# Substitutions in a minibinder against an archaeal phosphohexomutase domain protein

The target is the alpha-D-phosphohexomutase alpha/beta/alpha domain-containing protein from Candidatus Lokiarchaeota archaeon.

Target sequence: MFPYFNKTRDGIFAAVKIIEILVKSGKKISDLVAQLPRYFSRRERVRIKNKNISLIIELVKKELINEGENVEQIDQDLRFGKGKEWFVLIHPSNTEPIIRVISEAKRESLARVHCEVTTKLIKLIIKGM

Starting binder sequence: MHKFFKGLSPKEKRRILKATKKLLLALLDKVAEKMKGKDKKEREEIEDFIVDIAFDVLDEILN

Predicted structure:
Amino acid sequence: MFPYFNKTRDGIFAAVKIIEILVKSGKKISDLVAQLPRYFSRRERVRIKNKNISLIIELVKKELINEGENVEQIDQDLRFGKGKEWFVLIHPSNTEPIIRVISEAKRESLARVHCEVTTKLIKLIIKGM
Amino acid sequence: MHKFFKGLSPKEKRRILKATKKLLLALLDKVAEKMKGKDKKEREEIEDFIVDIAFDVLDEILN
Repeated sequence: MFPYFNKTRDGIFAAVKIIEILVKSGKKISDLVAQLPRYFSRRERVRIKNKNISLIIELVKKELINEGENVEQIDQDLRFGKGKEWFVLIHPSNTEPIIRVISEAKRESLARVHCEVTTKLIKLIIKGM
Repeated sequence: MHKFFKGLSPKEKRRILKATKKLLLALLDKVAEKMKGKDKKEREEIEDFIVDIAFDVLDEILN
């Protein structure tokens, strides 16, 4: 009886099935990769200008929630998105006085819009501090 | 710099940014719907044009 699968075991099982599919298909790996859905990525950087990173992240999170986003926070990273369609990651750099904004989406235009709008929002928040 | 945008508060700028985002996403959805099954490259060019214009205007407002 298998009401629930362990995430680690499920990951191993999925990897084995993918390998099995590749072997049975007889196709080149490059051909199979070309058939996968393509995701587009955009990246931007925002200078923090000696402002408090923790406060920036707090204010950005609050504004995104007010806009209706479902925001997940892990340490100082913020992530939000829409299922398999797109996501944004807001990641403060450990080595530079910047915040990185990374967007991925199924369409290049969506990745661009989400990345650039999020970047402009962060800049506005920093400017108003 | 356009003098008509100098007096905007940070809250007003955030509202404009939010509204522009909603408009852009709706326009991109409409383009995808209208161009379903048509040339992907042509759709992408139209989308880039729309996004370019919107961000040019937004940059004037937010600066």

All complexes described here are models, and the binding outcomes are predicted from them, not measured.

## Mutant 1

Asp29→Leu with Phe55→Tyr gives a far poorer predicted binder than the starting design, which is the initial template (the best design so far). Binder Phe55 originally rests against target Val113, Glu116, Val117 and Lys120. An added hydroxyl may be awkward there, but the mutant cannot be placed reliably, so the cause is uncertain.

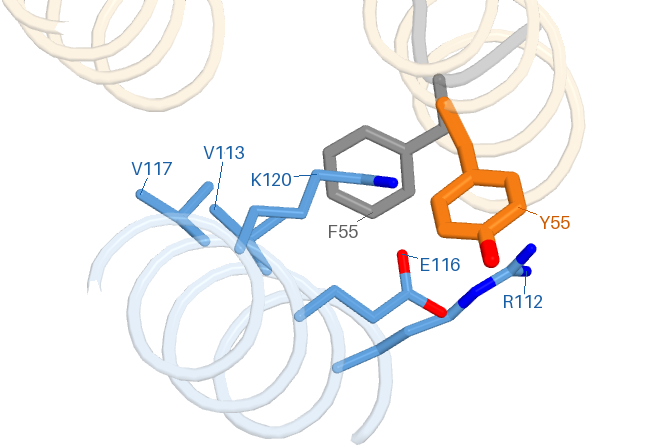
Phe55→Tyr near target Val113, Glu116 and Val117, with the old side chain gray, the new one orange and target residues blue. In every panel, a dashed line is a polar contact in that particular model; the text goes by what most predictions agree on, which may be fewer bonds.

## Mutant 2

Leu17→Asp, Leu28→Tyr, Asp48→Asn and Asp52→Ser are predicted to diminish binding sharply, and no dependable complex emerges. In the template, Leu17 lies against target Val117, Lys120 and Leu121, while binder Asp52 pairs with target Arg112. Burying a carboxylate and removing that salt bridge could both be costly.

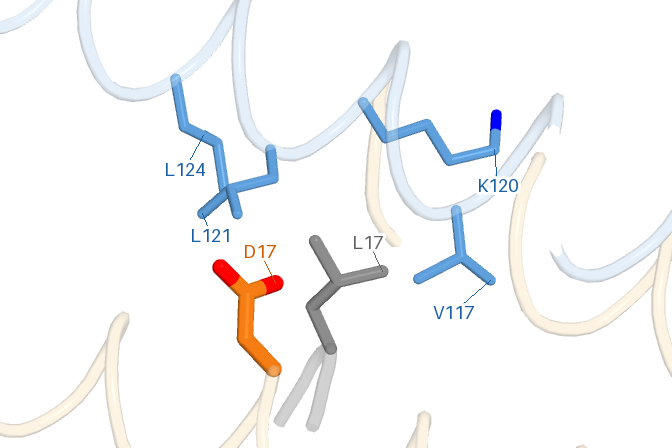
Leu17→Asp, overlaid on the template pose, near target Val117, Lys120 and Leu121.

## Mutant 3

The pair Glu47→Arg and Phe55→Val is computed to be strongly unfavorable. Binder Glu47 normally forms a salt bridge with target Arg107 and a hydrogen bond with target Ser109. Arginine would plausibly introduce repulsion, and valine offers less packing surface than phenylalanine, although the mutant's placement is uncertain.

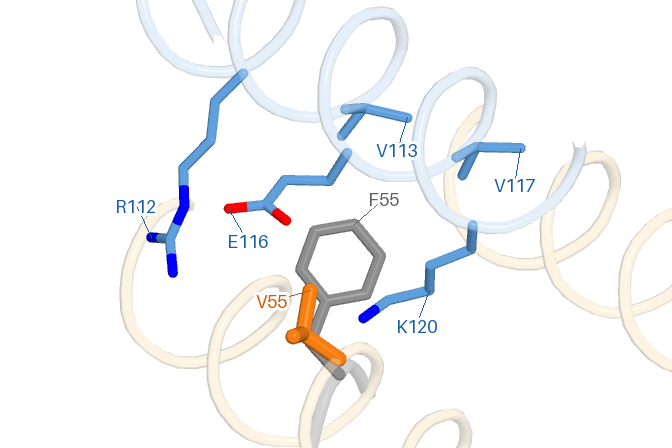
Phe55→Val beside target Val113, Glu116 and Val117.

## Mutant 4

With Lys13→Trp, Arg14→Glu, Leu28→Asp and Phe55→Ile, the design is far inferior by the score. Its binding mode is unresolved. Reversing the charge of binder Arg14 may turn its attraction to target Glu63 into repulsion, but any of the substitutions could contribute.

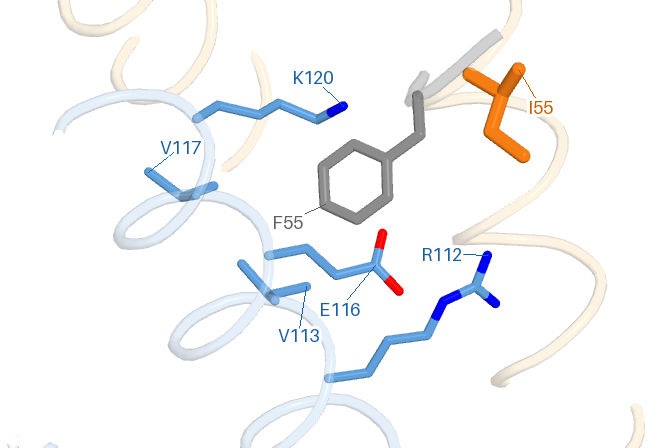
Phe55→Ile, overlaid on the template pose, near target Val113, Glu116 and Val117.

## Mutant 5

Combining Leu17→Arg, Leu24→Ala, Leu25→Phe and Asp52→Glu yields a much poorer predicted binder with no trustworthy orientation. The replaced leucines cover a largely nonpolar strip including target Val113, Val117 and Leu121. Changing their charge and size together probably spoils that fit.

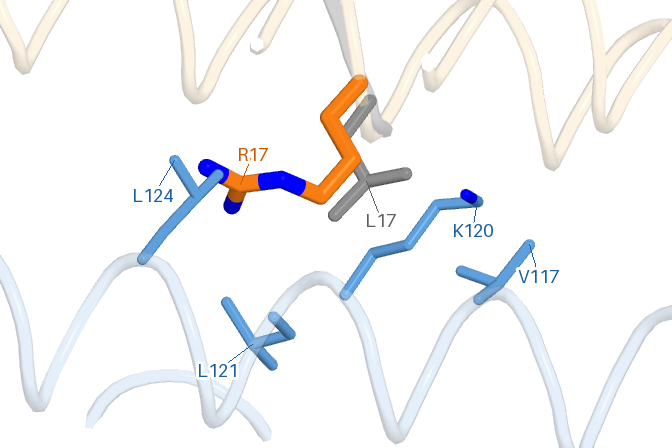
Leu17→Arg, overlaid on the template pose, near target Val117, Lys120 and Leu121.

## Mutant 6

Leu17→Asp and Asp52→Gln are computed to be highly unfavorable, and the model again fails to settle on a complex. As in mutant 2, the likely liabilities are a charge facing target Val117 and Leu121 and a neutralized partner for target Arg112.

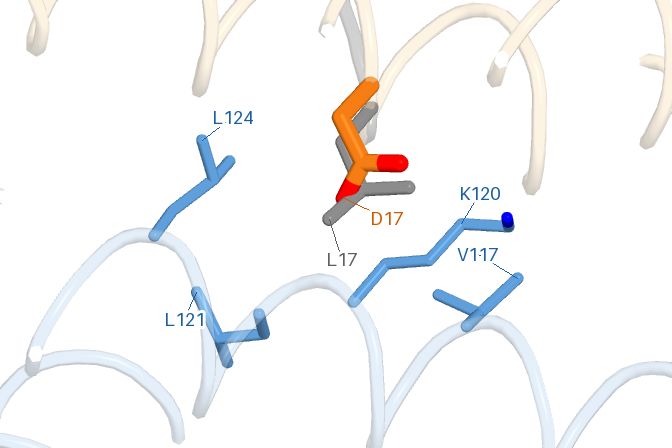
Leu17→Asp, overlaid on the template pose, near target Val117, Leu121 and Leu124.

## Mutant 7

Ala32→Gln with Leu62→Glu leaves predicted binding essentially unchanged. Binder Gln32 gains a hydrogen bond to target Arg107. Binder Glu62 gives up leucine's contact with target Leu124 for salt bridges to target Lys120 and Lys123 and a backbone hydrogen bond with Lys127. The polar gains may only offset lost packing and the cost of shedding water. Neither substitution is kept.

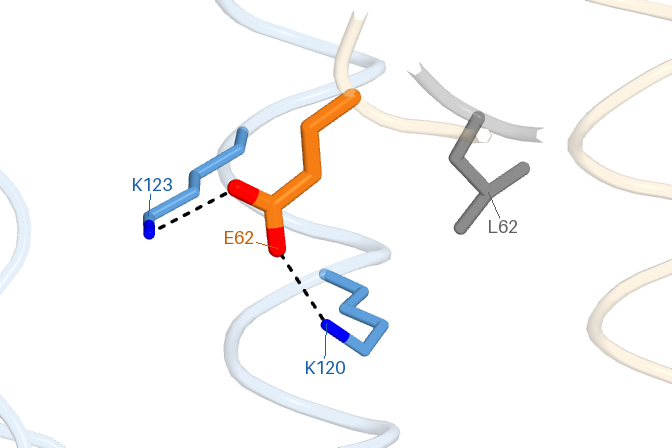
Leu62→Glu near target Lys120 and Lys123, with the template overlaid on the new pose.

## Mutant 8

Arg14→Phe, Leu17→Trp, Ala32→Gln and Asp52→Ala together are far inferior by the score. Binder Phe14 reaches target Leu124 and Ile125, and binder Trp17 still meets target Val117 and Leu121. However, the salt bridges to target Glu63 and Arg112 disappear, as does binder Leu28's backbone hydrogen bond with target Arg107. Extra aromatic surface apparently does not compensate.

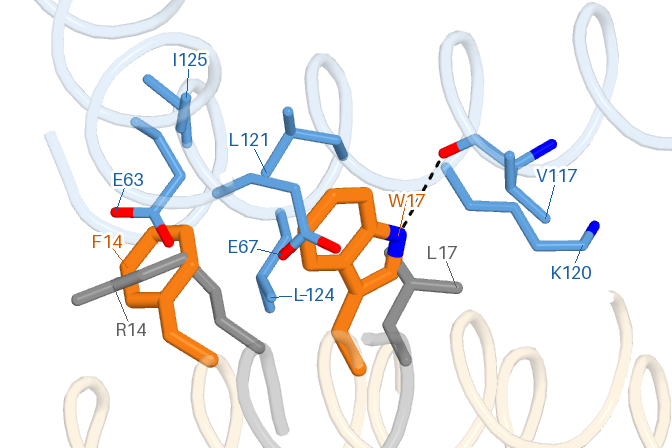
Leu17→Trp and Arg14→Phe among target Glu63, Val117, Leu121, Leu124 and Ile125.

## Mutant 9

Phe55→His with Leu62→Glu makes a better predicted binder, which becomes the template. Binder His55 trades phenylalanine's broad packing for a hydrogen bond and contact with target Glu116. Binder Glu62 keeps leucine's contacts with target Lys120 and Leu124, reaches Lys123 and forms a salt bridge with Lys127, so an acid seems suited to this lysine cluster.

Because Glu62 also appears in the neutral mutant 7, His55 or the combination may be responsible. The binder also shifts and loses its salt bridge to target Glu63, which complicates attribution.

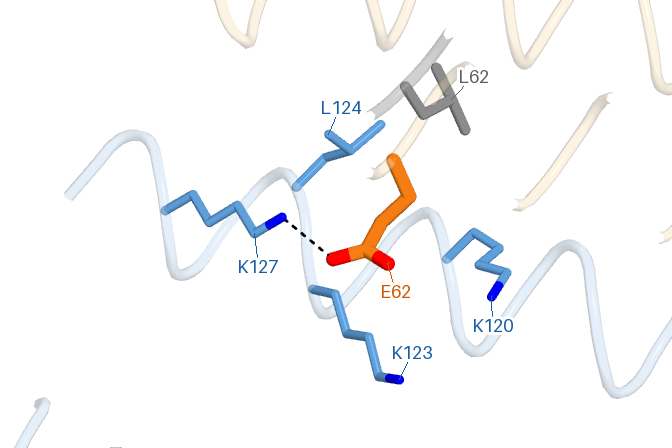
Leu62→Glu beside target Lys120, Lys123, Leu124 and Lys127.

## Mutant 10

On the new template, Leu17→Phe, Leu24→Asn, Ala32→Ile and Asp48→Asn are predicted to diminish binding greatly. Without a reliable complex, only the old contacts offer clues. Binder Phe17 may crowd the leucine's site, Asn24 would put a polar group against target Val113, and binder Asn48 cannot keep aspartate's salt bridge to target Arg112.

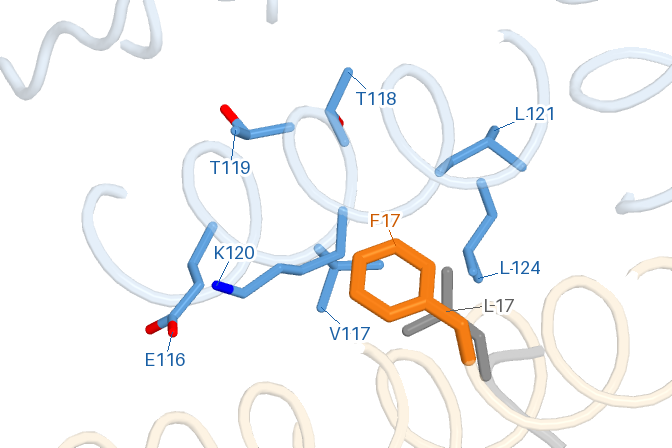
Leu17→Phe, overlaid on the template pose, near target Val117, Lys120 and Leu121.

## Mutant 11

The set Leu24→Val, Ala32→Tyr, Asp52→Lys and Asp59→Ser is computed to be very unfavorable. Binder Lys52 and Ser59 only graze target Arg112 and Lys120, respectively, where the aspartates form salt bridges. These losses may outweigh binder Tyr32's added packing against target Arg107. Binder Val24 preserves the contact with target Val113.

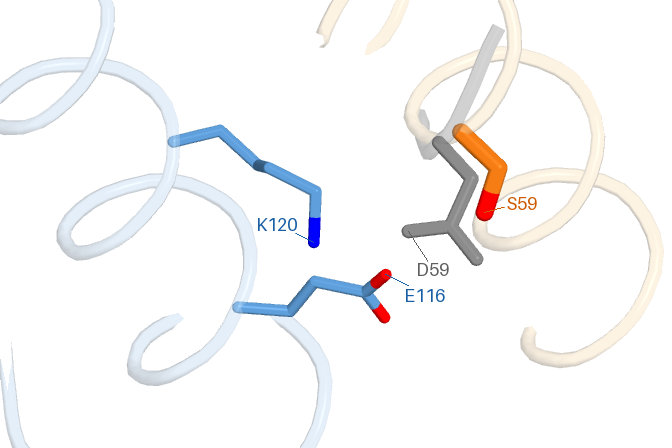
Asp59→Ser near target Glu116 and Lys120.

## Mutant 12

Leu58→Gln and Glu62→Tyr produce a much poorer predicted binder whose position on the target is unclear. Glutamine may weaken binder Leu58's packing against target Glu116 and Val117, while tyrosine lacks the charge that pairs binder Glu62 with target Lys127.

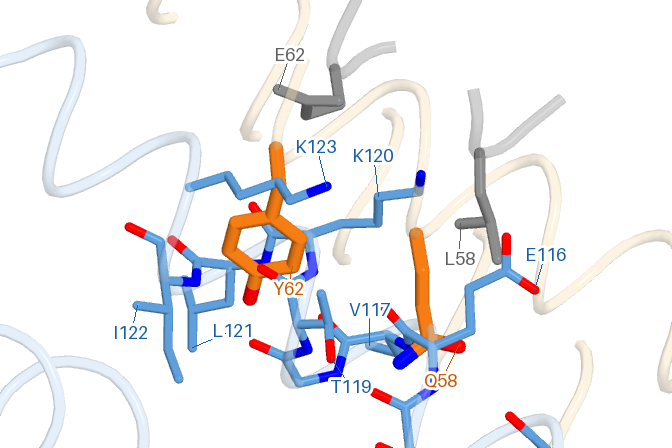
Glu62→Tyr and Leu58→Gln, overlaid on the template pose, near target Glu116, Val117, Lys120 and Lys123.

## Mutant 13

Pro10→Asn, Lys18→Tyr, His55→Leu and Asp59→Asn are predicted to boost binding, and all four enter the template. Binder Lys18 reaches only target Asn66 and Glu67, whereas the tyrosine spreads across target Leu64, Glu67, Glu69 and Leu121 and hydrogen-bonds to Glu69. A ring bearing a hydroxyl plausibly suits this mixed nonpolar and acidic surface.

Binder Asn59 holds target Lys120 by a hydrogen bond instead of a salt bridge, removing a negative charge close to target Glu116. Binder Leu55 still touches that glutamate but loses histidine's hydrogen bond. Binder Asn10 hydrogen-bonds to the backbone of target Leu124, and binder Arg14 regains its salt bridge with target Glu63. No substitution can be credited alone.

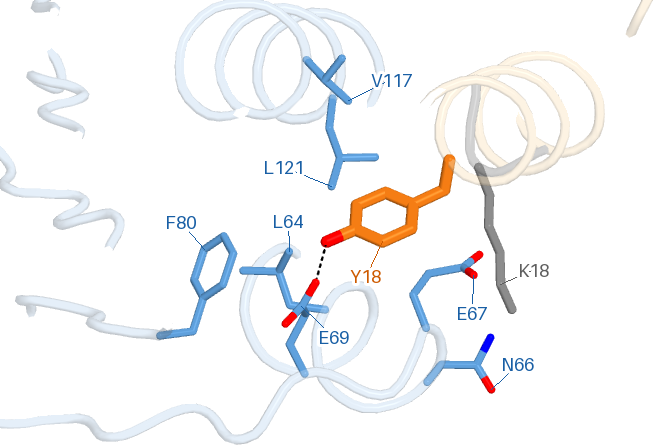
Lys18→Tyr among target Leu64, Glu67, Glu69 and Leu121.

## Mutant 14

Adding Lys13→Ala and Leu28→Phe leaves the design far inferior by the score. Binder Ala13 still touches target Leu124 and removes a like charge near target Lys127. Binder Phe28 reaches target Val113 but loses the backbone hydrogen bond with target Arg107, while binder Leu25 loses its own contact with that valine. The larger ring may therefore disturb neighboring packing.

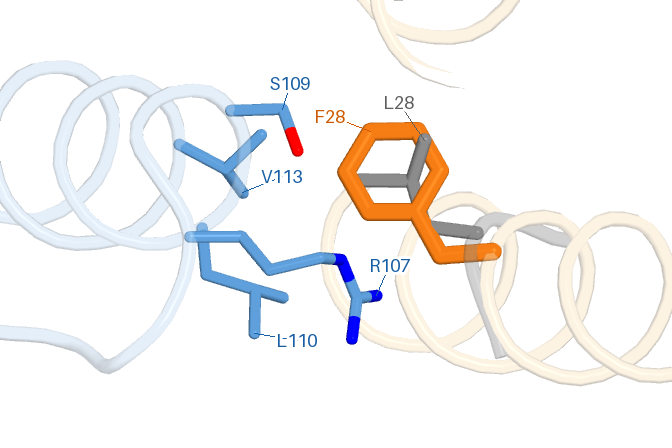
Leu28→Phe near target Arg107, Ser109, Leu110 and Val113.

## Mutant 15

Glu47→Asp with Leu55→Phe is computed to be about neutral, so the template stands. Binder Asp47 preserves the interactions with target Arg107 and Ser109, suggesting that either acid serves. Binder Phe55 recovers its broad packing, but binder Tyr18 loses its contact with target Leu64 and its hydrogen bond to target Glu69. These effects may cancel.

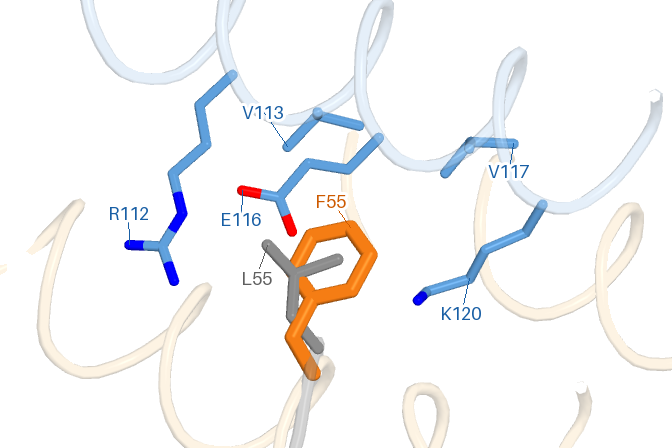
Leu55→Phe beside target Val113, Glu116, Val117 and Lys120.

## Mutant 16

Lys22→Arg, Ala32→Asp, Asp52→Leu and Asn63→Ser are predicted to diminish binding severely. Binder Arg22 retains a salt bridge with target Glu67 but not the hydrogen bond to its backbone, and binder Ser63 scarcely reaches target Lys127. Target Arg112 loses its salt bridges to binder positions 48 and 52, which may cost more than binder Asp32 gains by pairing with target Arg107.

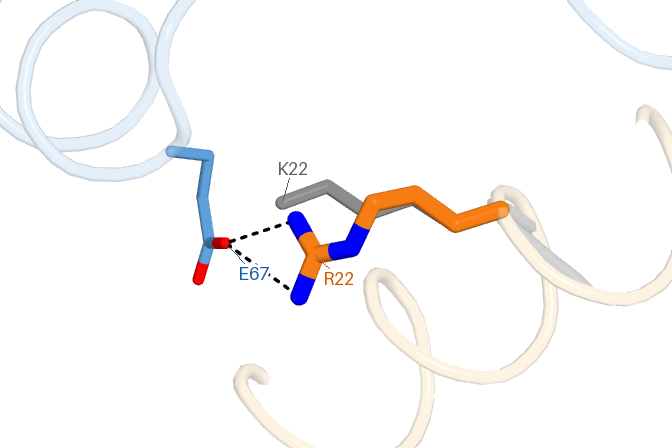
Lys22→Arg beside target Glu67.

## Final design and the target's preferences

Mutant 13 is the best design and a far better predicted binder than the start. It carries Pro10→Asn, Lys18→Tyr, Phe55→Leu, Asp59→Asn and Leu62→Glu.

Final binder sequence: MHKFFKGLSNKEKRRILYATKKLLLALLDKVAEKMKGKDKKEREEIEDFIVDIALDVLNEIEN

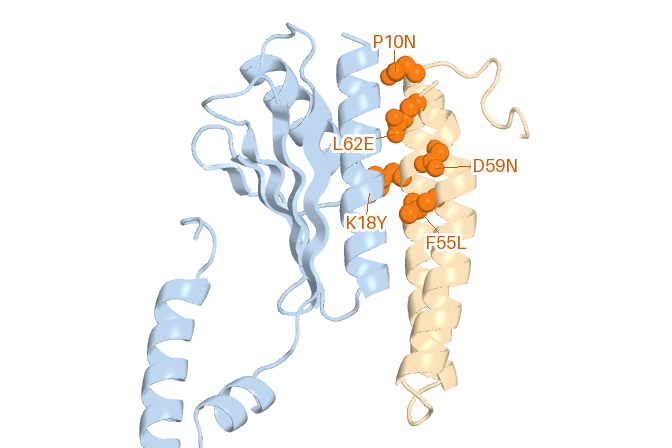
The final complex, with the target pale blue, the binder pale orange and side chains that differ from the start as orange spheres.

The predictions favor leucines at binder positions 17, 24, 25 and 28, lying along the target helix that bears Val113, Val117 and Leu121. Around them, they favor binder acids facing target bases: position 47 toward Arg107, 48 and 52 toward Arg112, and 62 toward Lys120 and Lys123. Binder Arg14, Lys21 and Lys22 complement target Glu63, Glu69 and Glu67, with binder Tyr18 covering the adjoining surface. A neutral hydrogen-bonding residue appears suitable at binder position 59, and position 55 accommodates leucine, histidine or phenylalanine.

The predictions argue against charged or aromatic residues at binder positions 17 and 28, against replacing binder Leu24 or Asp52, and against reversing paired charges. Every mutant with such a change fares much worse, although each also carries other substitutions, so these cautions remain inferences.